# Recognition of a streptococcal SH3 domain-containing protein by a nanobody

The target was an SH3 domain-containing protein from Streptococcus.

Target sequence: MKLYVSQNHRGEGKFPTFPKGTRVVNLSPCSNYPNWFSCEIVGMKTYVSADFLEGNALNRDYNPTELMVQVGDSVELLEVHFQWALVRFQEEIGWLPFSILRSSS

Starting nanobody, numbered sequentially along the chain: EVQLVESGGGLVKPGGSLRLSCAASGFTLGDYMNFWFRQAPGKEREFVSAIYTSGSTFYADSVKGRFTISRDNAKNSLYLQMNSLRAEDTAVYYCVTLVTDDGIADEYWGQGTLVTVSS

A model of the two together, with the target as the first chain:
Amino acid sequence: MKLYVSQNHRGEGKFPTFPKGTRVVNLSPCSNYPNWFSCEIVGMKTYVSADFLEGNALNRDYNPTELMVQVGDSVELLEVHFQWALVRFQEEIGWLPFSILRSSS
Amino acid sequence: EVQLVESGGGLVKPGGSLRLSCAASGFTLGDYMNFWFRQAPGKEREFVSAIYTSGSTFYADSVKGRFTISRDNAKNSLYLQMNSLRAEDTAVYYCVTLVTDDGIADEYWGQGTLVTVSS
Repeated sequence: MKLYVSQNHRGEGKFPTFPKGTRVVNLSPCSNYPNWFSCEIVGMKTYVSADFLEGNALNRDYNPTELMVQVGDSVELLEVHFQWALVRFQEEIGWLPFSILRSSS
Repeated sequence: EVQLVESGGGLVKPGGSLRLSCAASGFTLGDYMNFWFRQAPGKEREFVSAIYTSGSTFYADSVKGRFTISRDNAKNSLYLQMNSLRAEDTAVYYCVTLVTDDGIADEYWGQGTLVTVSS
């Protein structure tokens, strides 16, 4: 499904893909994003959805990278996890707030 | 006994090169995801590079194009070739492996090797 960016977005750095089973520690609920937690994975501070957790470990491979995009960019929607979308932009896969994605430009 | 031992750190001038090595024992490196991290004095630990079991690689933007991670499965060793070194690359460099045999992964960290980039 093709969507269009309605607001510029810039994430905080890039992450590798963490494999299924990787521990997730220091989980704390995000007040503005239900189902999402701040956390630490392999010593890196980041965020994770409960949809990717079984207990305190990843239930699947997970890359928390948020993409850098500008108004008018087109993305391919892959998954939606509450208020965040996993998308493909060019050859990169990463996260954007679903609220900045439109079905038409 | 799982061990990761880094070597190859030292003093180098800006623009120079170093090759870091990490010898693994007690497990097969190539079965798991391997990382290089670094920690500069007074700063938080920083991701540098990763190599997946497939051999695919990933780099932090600050080192992309200058550093190359590689793995030699025959020697059970991980490497970081560092070229075009800058003062901001000064740090203790750590070899890390996620061992994911039976559900939850165990993180193994080496002791670190110091790289100093100074004129």

Structures and outcomes alike were computed, with each effect judged from a model's rating of the predicted interface and nothing measured in a laboratory.

## 1. Position 58

Replacing F with Y at position 58, in the binder's CDR2, was predicted to weaken binding severely. F58 had rested against the target's K14, F15 and P16, whereas the candidate could not be placed reliably. Tyrosine adds only a hydroxyl, so the site probably lacked either room or a hydrogen-bonding partner for it. The starting sequence remained the working design.

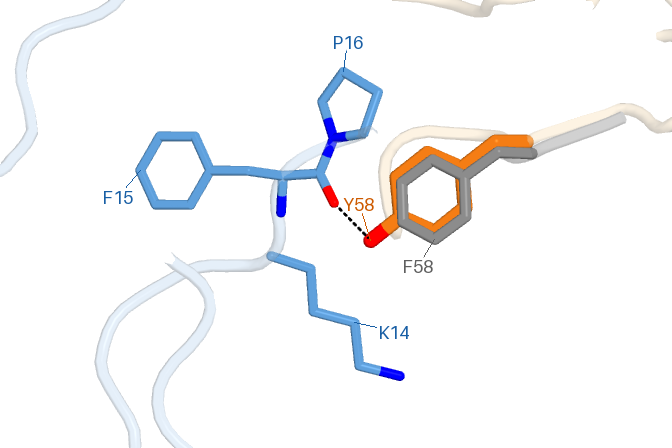
F to Y at position 58, with the old side chain in gray, the new one in orange and the target's K14, F15 and P16 in blue. The close-ups each come from a single predicted structure, whose polar contacts are dashed; the description keeps to bonds found in a majority of the models.

## 2. Position 33

M to G at position 33, in CDR1, was disfavored by the calculation. Methionine had lain against the target's P16, and glycine made no lasting contact. The binder's F35 and W109 gained contacts with target P16 and V42, respectively, but these apparently did not make up for the missing side chain.

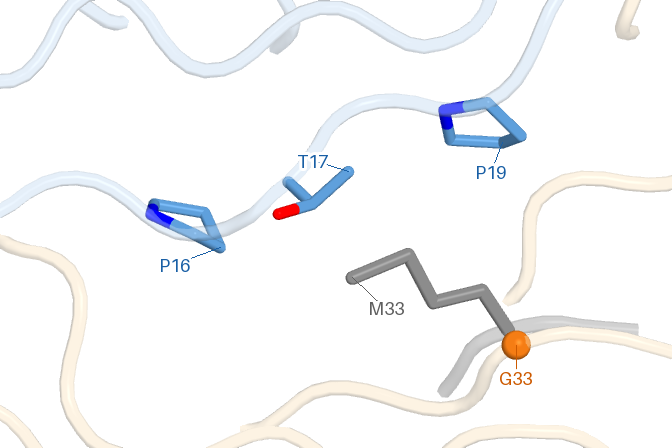
M to G at position 33, beside the target's P16, T17 and P19.

## 3. Position 98

In CDR3, L to G at position 98 was predicted to be highly damaging. L98 had covered the target's P19, T22 and V42, and no dependable complex emerged without it. Glycine probably left this largely nonpolar patch uncovered and may also have loosened the loop.

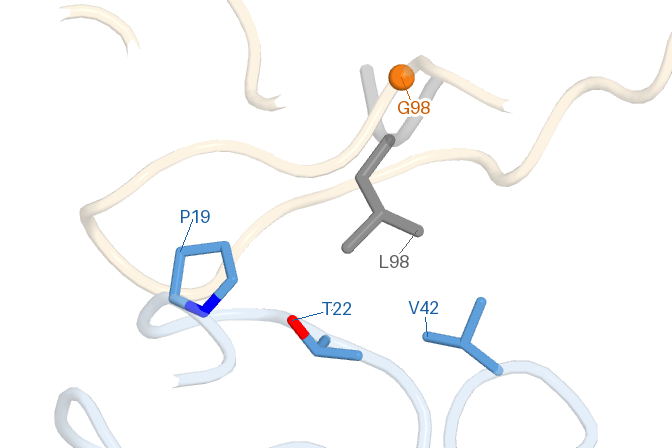
L to G at position 98, overlaid on the earlier pose with target P19, T22 and V42.

## 4. Position 52

The calculation strongly disfavored Y to K at position 52, in CDR2. Y52 had both pressed against the target's T17 and hydrogen-bonded to its backbone; with lysine, the binder's placement became uncertain. Lysine can donate hydrogen bonds, but its flexible, charged chain was presumably a poor substitute for a rigid ring.

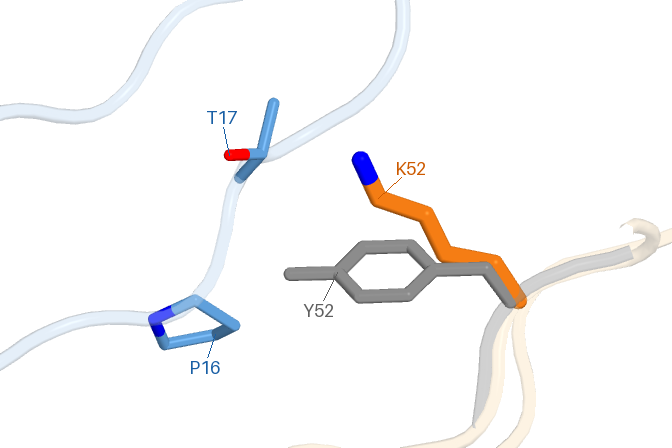
Y to K at position 52, overlaid on the earlier pose with target P16 and T17.

## 5. Position 52

Y to L at position 52 was predicted to be very harmful. The model found no convincing arrangement to replace the one in which tyrosine held the target's T17. Hydrophobicity alone seemed insufficient, since leucine lacks tyrosine's reach, flat face and hydroxyl.

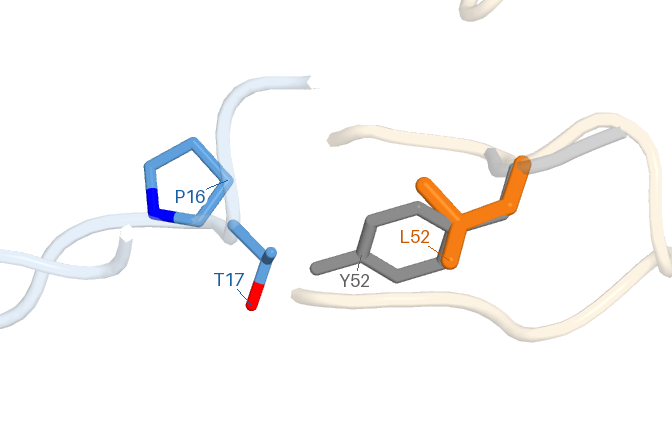
Y to L at position 52, overlaid on the earlier pose with target P16 and T17.

## 6. Position 35

The CDR1 replacement F to N at position 35 was predicted to weaken binding greatly. F35 had only grazed the target's P16, yet the candidate had no reliable binding mode. So faint a contact did not explain the result; the ring may have supported neighboring binder side chains.

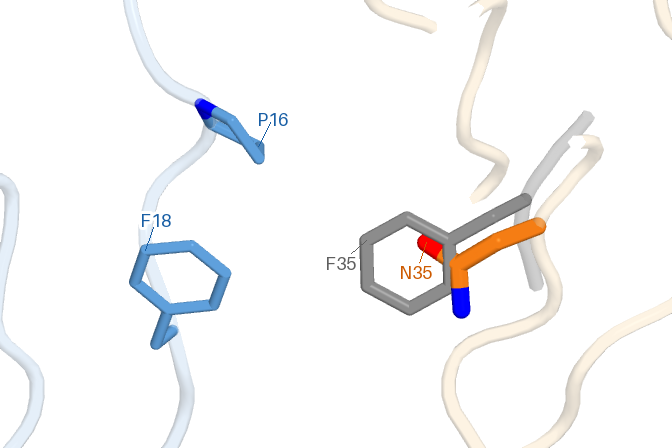
F to N at position 35, near the target's P16 and F18.

## 7. Position 58

F to M at position 58 was predicted to be harmful. Methionine kept the contacts with target K14, F15 and P16. Elsewhere, binder F35 settled against P16, and binder K64 approached the like-charged K14. The penalty was smaller than with tyrosine, suggesting that a flexible nonpolar chain could adapt to a site better fitted by phenylalanine.

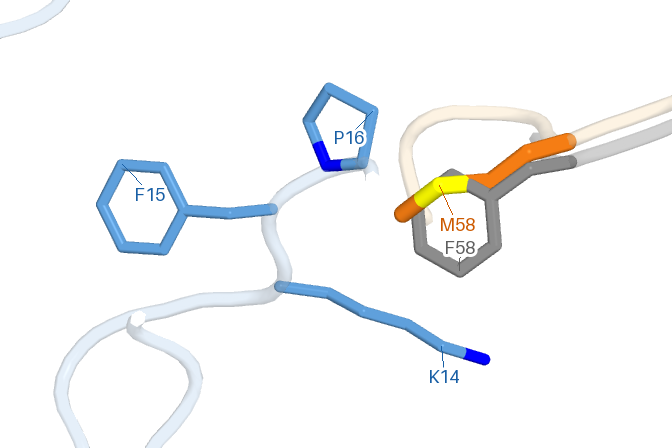
F to M at position 58, beside the target's K14, F15 and P16.

## 8. Position 56

S to G at position 56, in CDR2, was predicted to strengthen binding. Neither residue touched the target consistently, so the contacts offered no explanation. Glycine can adopt backbone angles that are costly for other residues and may have eased the CDR2 turn. This candidate became the working design.

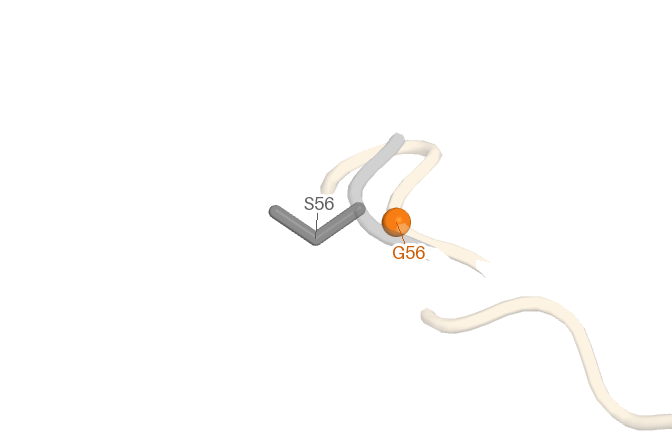
S to G at position 56, with no target residue close enough to draw.

## 9. Position 99

The calculation favored V to I at position 99, in CDR3. Neither side chain engaged the target steadily, but the binder's A105 gained a backbone-to-backbone hydrogen bond with target R23. Binder D106 also came to lie against R23, already its salt-bridge partner. The larger side chain may have adjusted the loop from within, and I99 was carried forward.

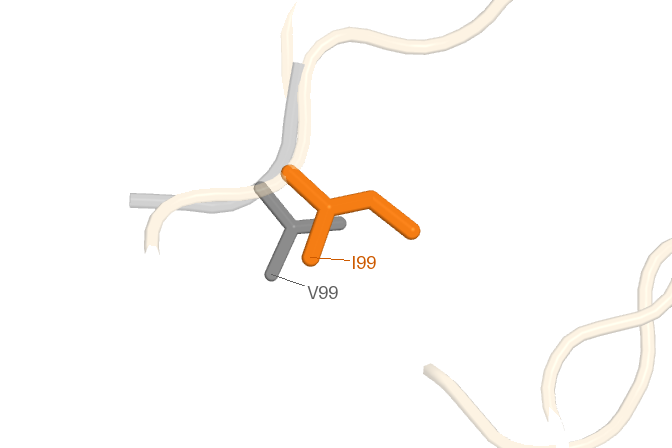
V to I at position 99, with no target residue close enough to draw.

## 10. Positions 56, 104 and 107

Together, G to S at position 56, I to V at position 104 and E to D at position 107 were predicted to be tolerated, with essentially no net change. Position 56 still made no steady contact, while the shortened CDR3 residues V104 and D107 kept their respective target partners, R23 and V42. Since the candidate reversed an earlier gain, opposing effects may have canceled. The working design stayed as it was.

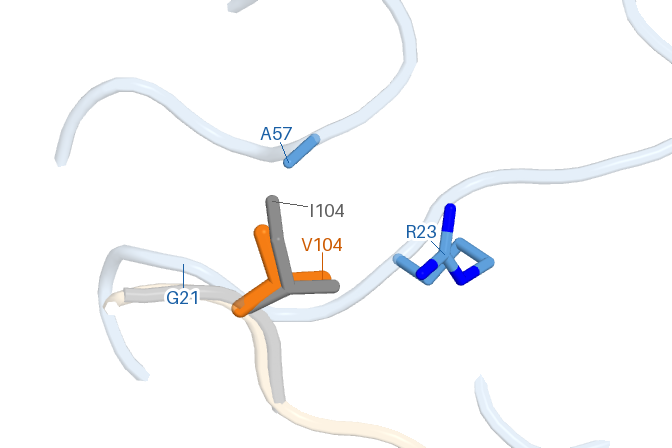
I to V at position 104, with the target's G21, R23 and A57.

## 11. Positions 33, 52 and 105

A candidate combining M to N at position 33, Y to I at position 52 and A to Y at position 105 was predicted to be severely damaging. The original residues had engaged the target's P16, T17, and G21 and R23, respectively, and no trustworthy complex was obtained without them. Losing Y52 was a plausible cause, given candidates 4 and 5, but the effects were not separated here.

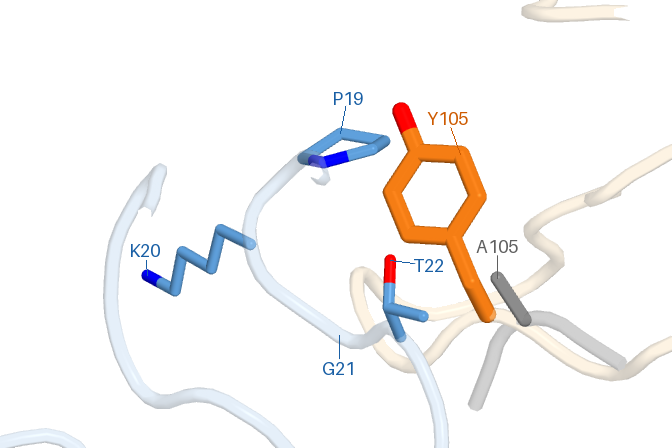
A to Y at position 105, with the target's P19, K20, G21 and T22.

## 12. Position 103

G to D at position 103, in CDR3, was predicted to weaken binding. Glycine had brushed the target's G21, and aspartate added only a glancing contact with K20. Meanwhile, target R23 lost its backbone hydrogen bond to binder A105 and its packing with D106, suggesting that the replacement had disturbed the loop.

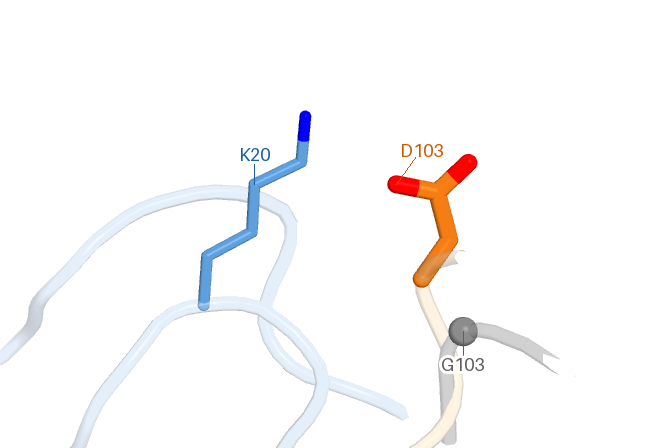
G to D at position 103, near the target's K20.

## 13. Position 103

G to A at position 103 was disfavored by the calculation. Alanine lightly touched target G21 and A57, and binder M33 reached target P19, but the same two interactions with R23 disappeared. Because a methyl group had this effect just as aspartate did, a need for glycine's small size or backbone freedom seemed likelier than a problem of charge.

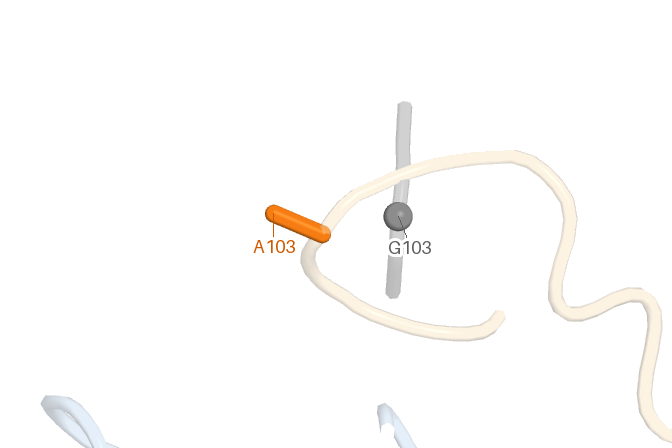
G to A at position 103, with no target residue close enough to draw.

## 14. Position 52

On its own, Y to I at position 52 was predicted to be highly harmful. The hold on target T17 gave way to a marginal contact with P16, and the binder shifted. It gained contacts with target F18, G43 and P19, but its framework lost the E44 salt bridge to target K45 and the contacts of F37 with target M44 and F47 with P16. Y52 thus appeared to help orient the whole nanobody.

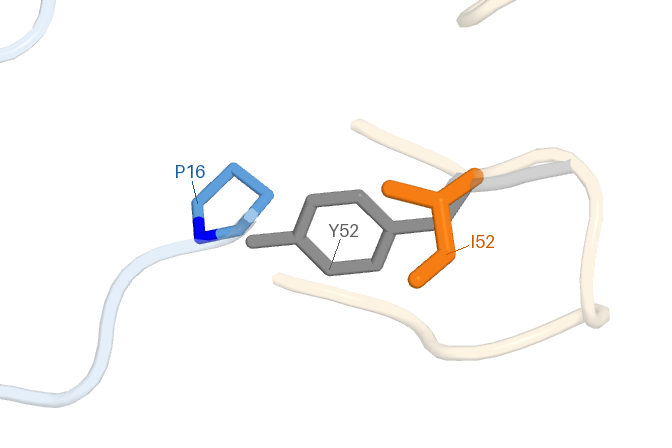
Y to I at position 52 near target P16, with the old binder overlaid on the new pose.

## 15. Positions 31, 56 and 104

D to R at position 31, G to S at position 56 and I to V at position 104 were jointly predicted to weaken binding sharply. Positions 31, in CDR1, and 56 had no persistent target contact before or after. V104 only skimmed target G21 and R23, where isoleucine had leaned on R23. Binder A105 gained contact with target T22 as L98 lost it, and R23 again lost its A105 hydrogen bond and D106 packing. Candidate 10 had tolerated the latter two replacements, which cast suspicion on R31, although that candidate also differed at position 107.

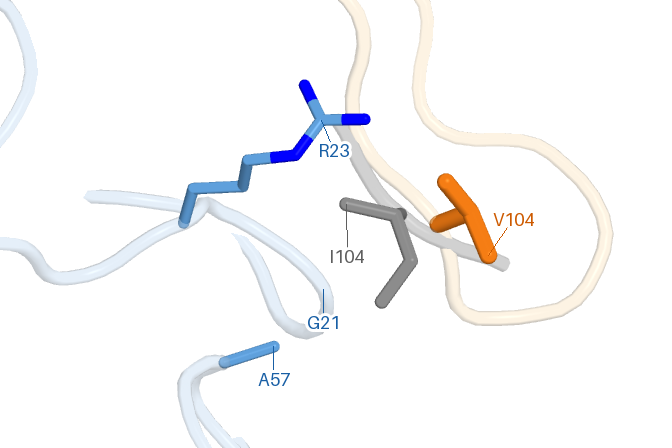
I to V at position 104, beside the target's G21, R23 and A57.

## 16. Positions 33, 103 and 105

The combination of M to V at position 33, G to E at position 103 and A to T at position 105 was strongly disfavored by the calculation. V33 met target P19 instead of P16, binder F35 moved from target V42 to P16, and E103 scarcely touched G21. T105 lay against target G21 and T22 and added a hydrogen bond to G21, but lacked the backbone bond to R23. The packing of L98 with T22 and D106 with R23 also vanished. The new contacts apparently could not offset these losses, though no single replacement could be blamed.

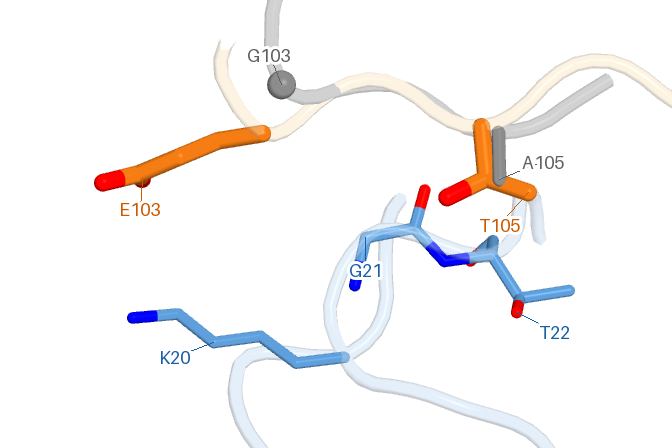
A to T at position 105 and G to E at position 103, with target K20, G21 and T22.

## 17. Positions 35, 104 and 106

F to Y at position 35, I to R at position 104 and D to E at position 106 were predicted to be very damaging as a set. Y35 left target V42 for P16 and a hydrogen bond to the T17 backbone, while binder M33 moved from P16 to P19. R104 put a positive charge beside the target's R23, and E106 kept the salt bridge to R23 without the packing. The L98 contact with T22 and the A105 bond to R23 were also lost. Charge repulsion and rearranged packing may both have contributed.

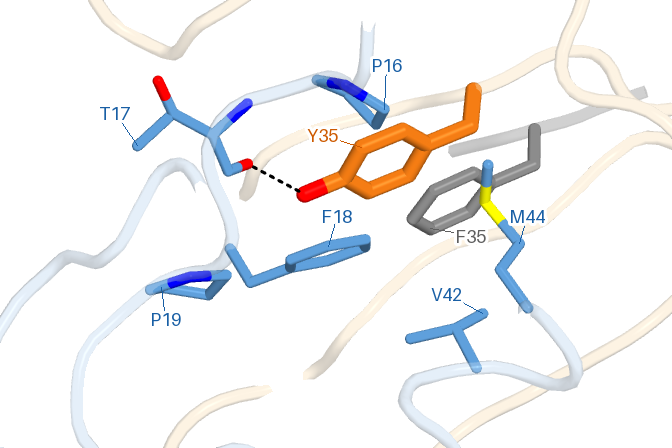
F to Y at position 35, among target P16, T17, F18, P19, V42 and M44.

## 18. Positions 101, 104 and 105

Within CDR3, D to V at position 101, I to V at position 104 and A to L at position 105 were together predicted to be advantageous. Position 101 still had no stable target contact, while V104 touched target A57 as well as R23. L105 preserved the backbone hydrogen bonds to target G21 and R23 and added packing against P19 and G21. Extra nonpolar contact over an intact backbone pairing was a plausible explanation, although the credit belonged to the set. All three replacements entered the working design.

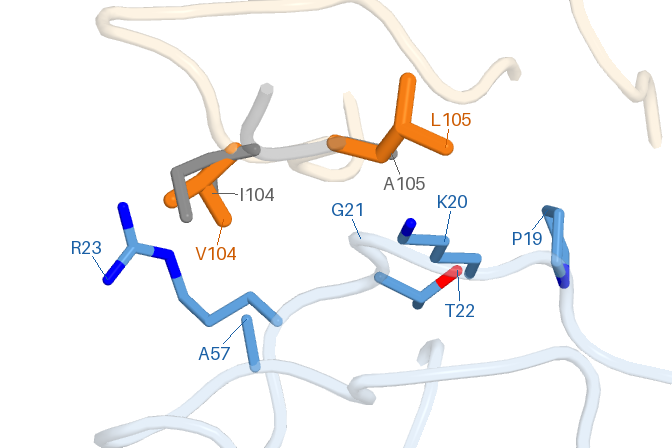
A to L at position 105 and I to V at position 104, with target P19 through R23 and A57.

## 19. Positions 35, 50 and 58

F to L at position 35, A to I at position 50 and F to Y at position 58 were collectively predicted to weaken binding greatly. F35 had contacted target V42, A50 in CDR2 had grazed P16, and F58 had covered K14 through P16. The candidate could not be positioned with confidence. Y58 alone had been very damaging in the prediction for candidate 1 and may have sufficed here, leaving the other replacements unresolved.

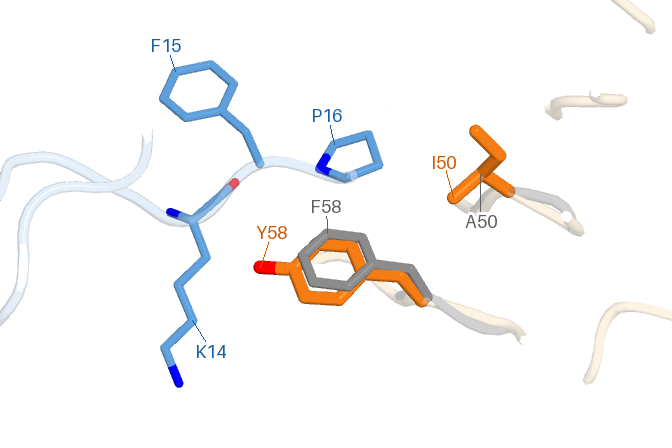
F to Y at position 58 and A to I at position 50, overlaid on the earlier pose with target K14, F15 and P16.

## The resulting design and the target's preferences

Candidate 18 was the best design overall, carrying G56, I99, V101, V104 and L105. Its interface was modelled with confidence, and the calculation favored it far above the starting nanobody.

Final sequence: EVQLVESGGGLVKPGGSLRLSCAASGFTLGDYMNFWFRQAPGKEREFVSAIYTSGGTFYADSVKGRFTISRDNAKNSLYLQMNSLRAEDTAVYYCVTLITVDGVLDEYWGQGTLVTVSS

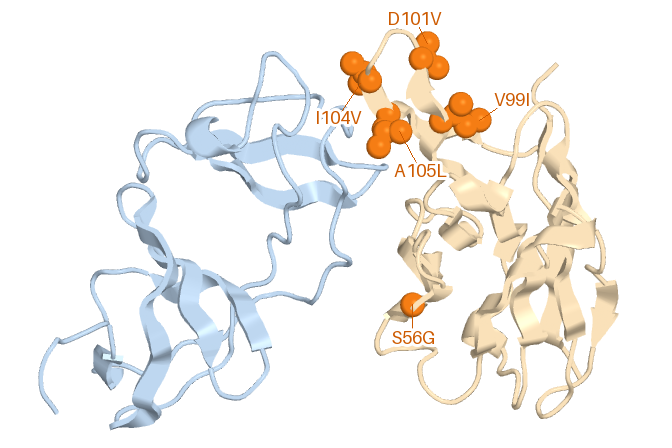
The whole final complex, with the target in pale blue, the binder in pale orange and side chains that differ from the start as orange spheres.

The predictions favored a binder that covered the target's K14 to T22 loop with aromatic and nonpolar side chains. This meant phenylalanine at position 58 against K14 through P16, tyrosine at 52 to pack and hydrogen-bond at T17, methionine at 33 over P16 and P19, and leucine at 98 over P19 and T22. Phenylalanine was also preferred at 35, beside target V42. Framework F37 and F47 extended the cover to target M44, and binder E44 paired with target K45, although these framework positions were never varied.

In CDR3, the calculations favored backbone pairing of position 105 with target G21 and R23, accompanied in the best design by leucine at 105, a branched nonpolar residue at 104 and aspartate at 106 against R23. They also favored glycine at 56 and 103 and isoleucine at 99, probably for loop shape. They argued against replacing Y52, adding a hydroxyl at 58, removing nonpolar bulk at 33, 35 or 98, and adding a side chain at 103. On the weaker evidence of combined replacements, they also disfavored a positive charge beside the target's R23.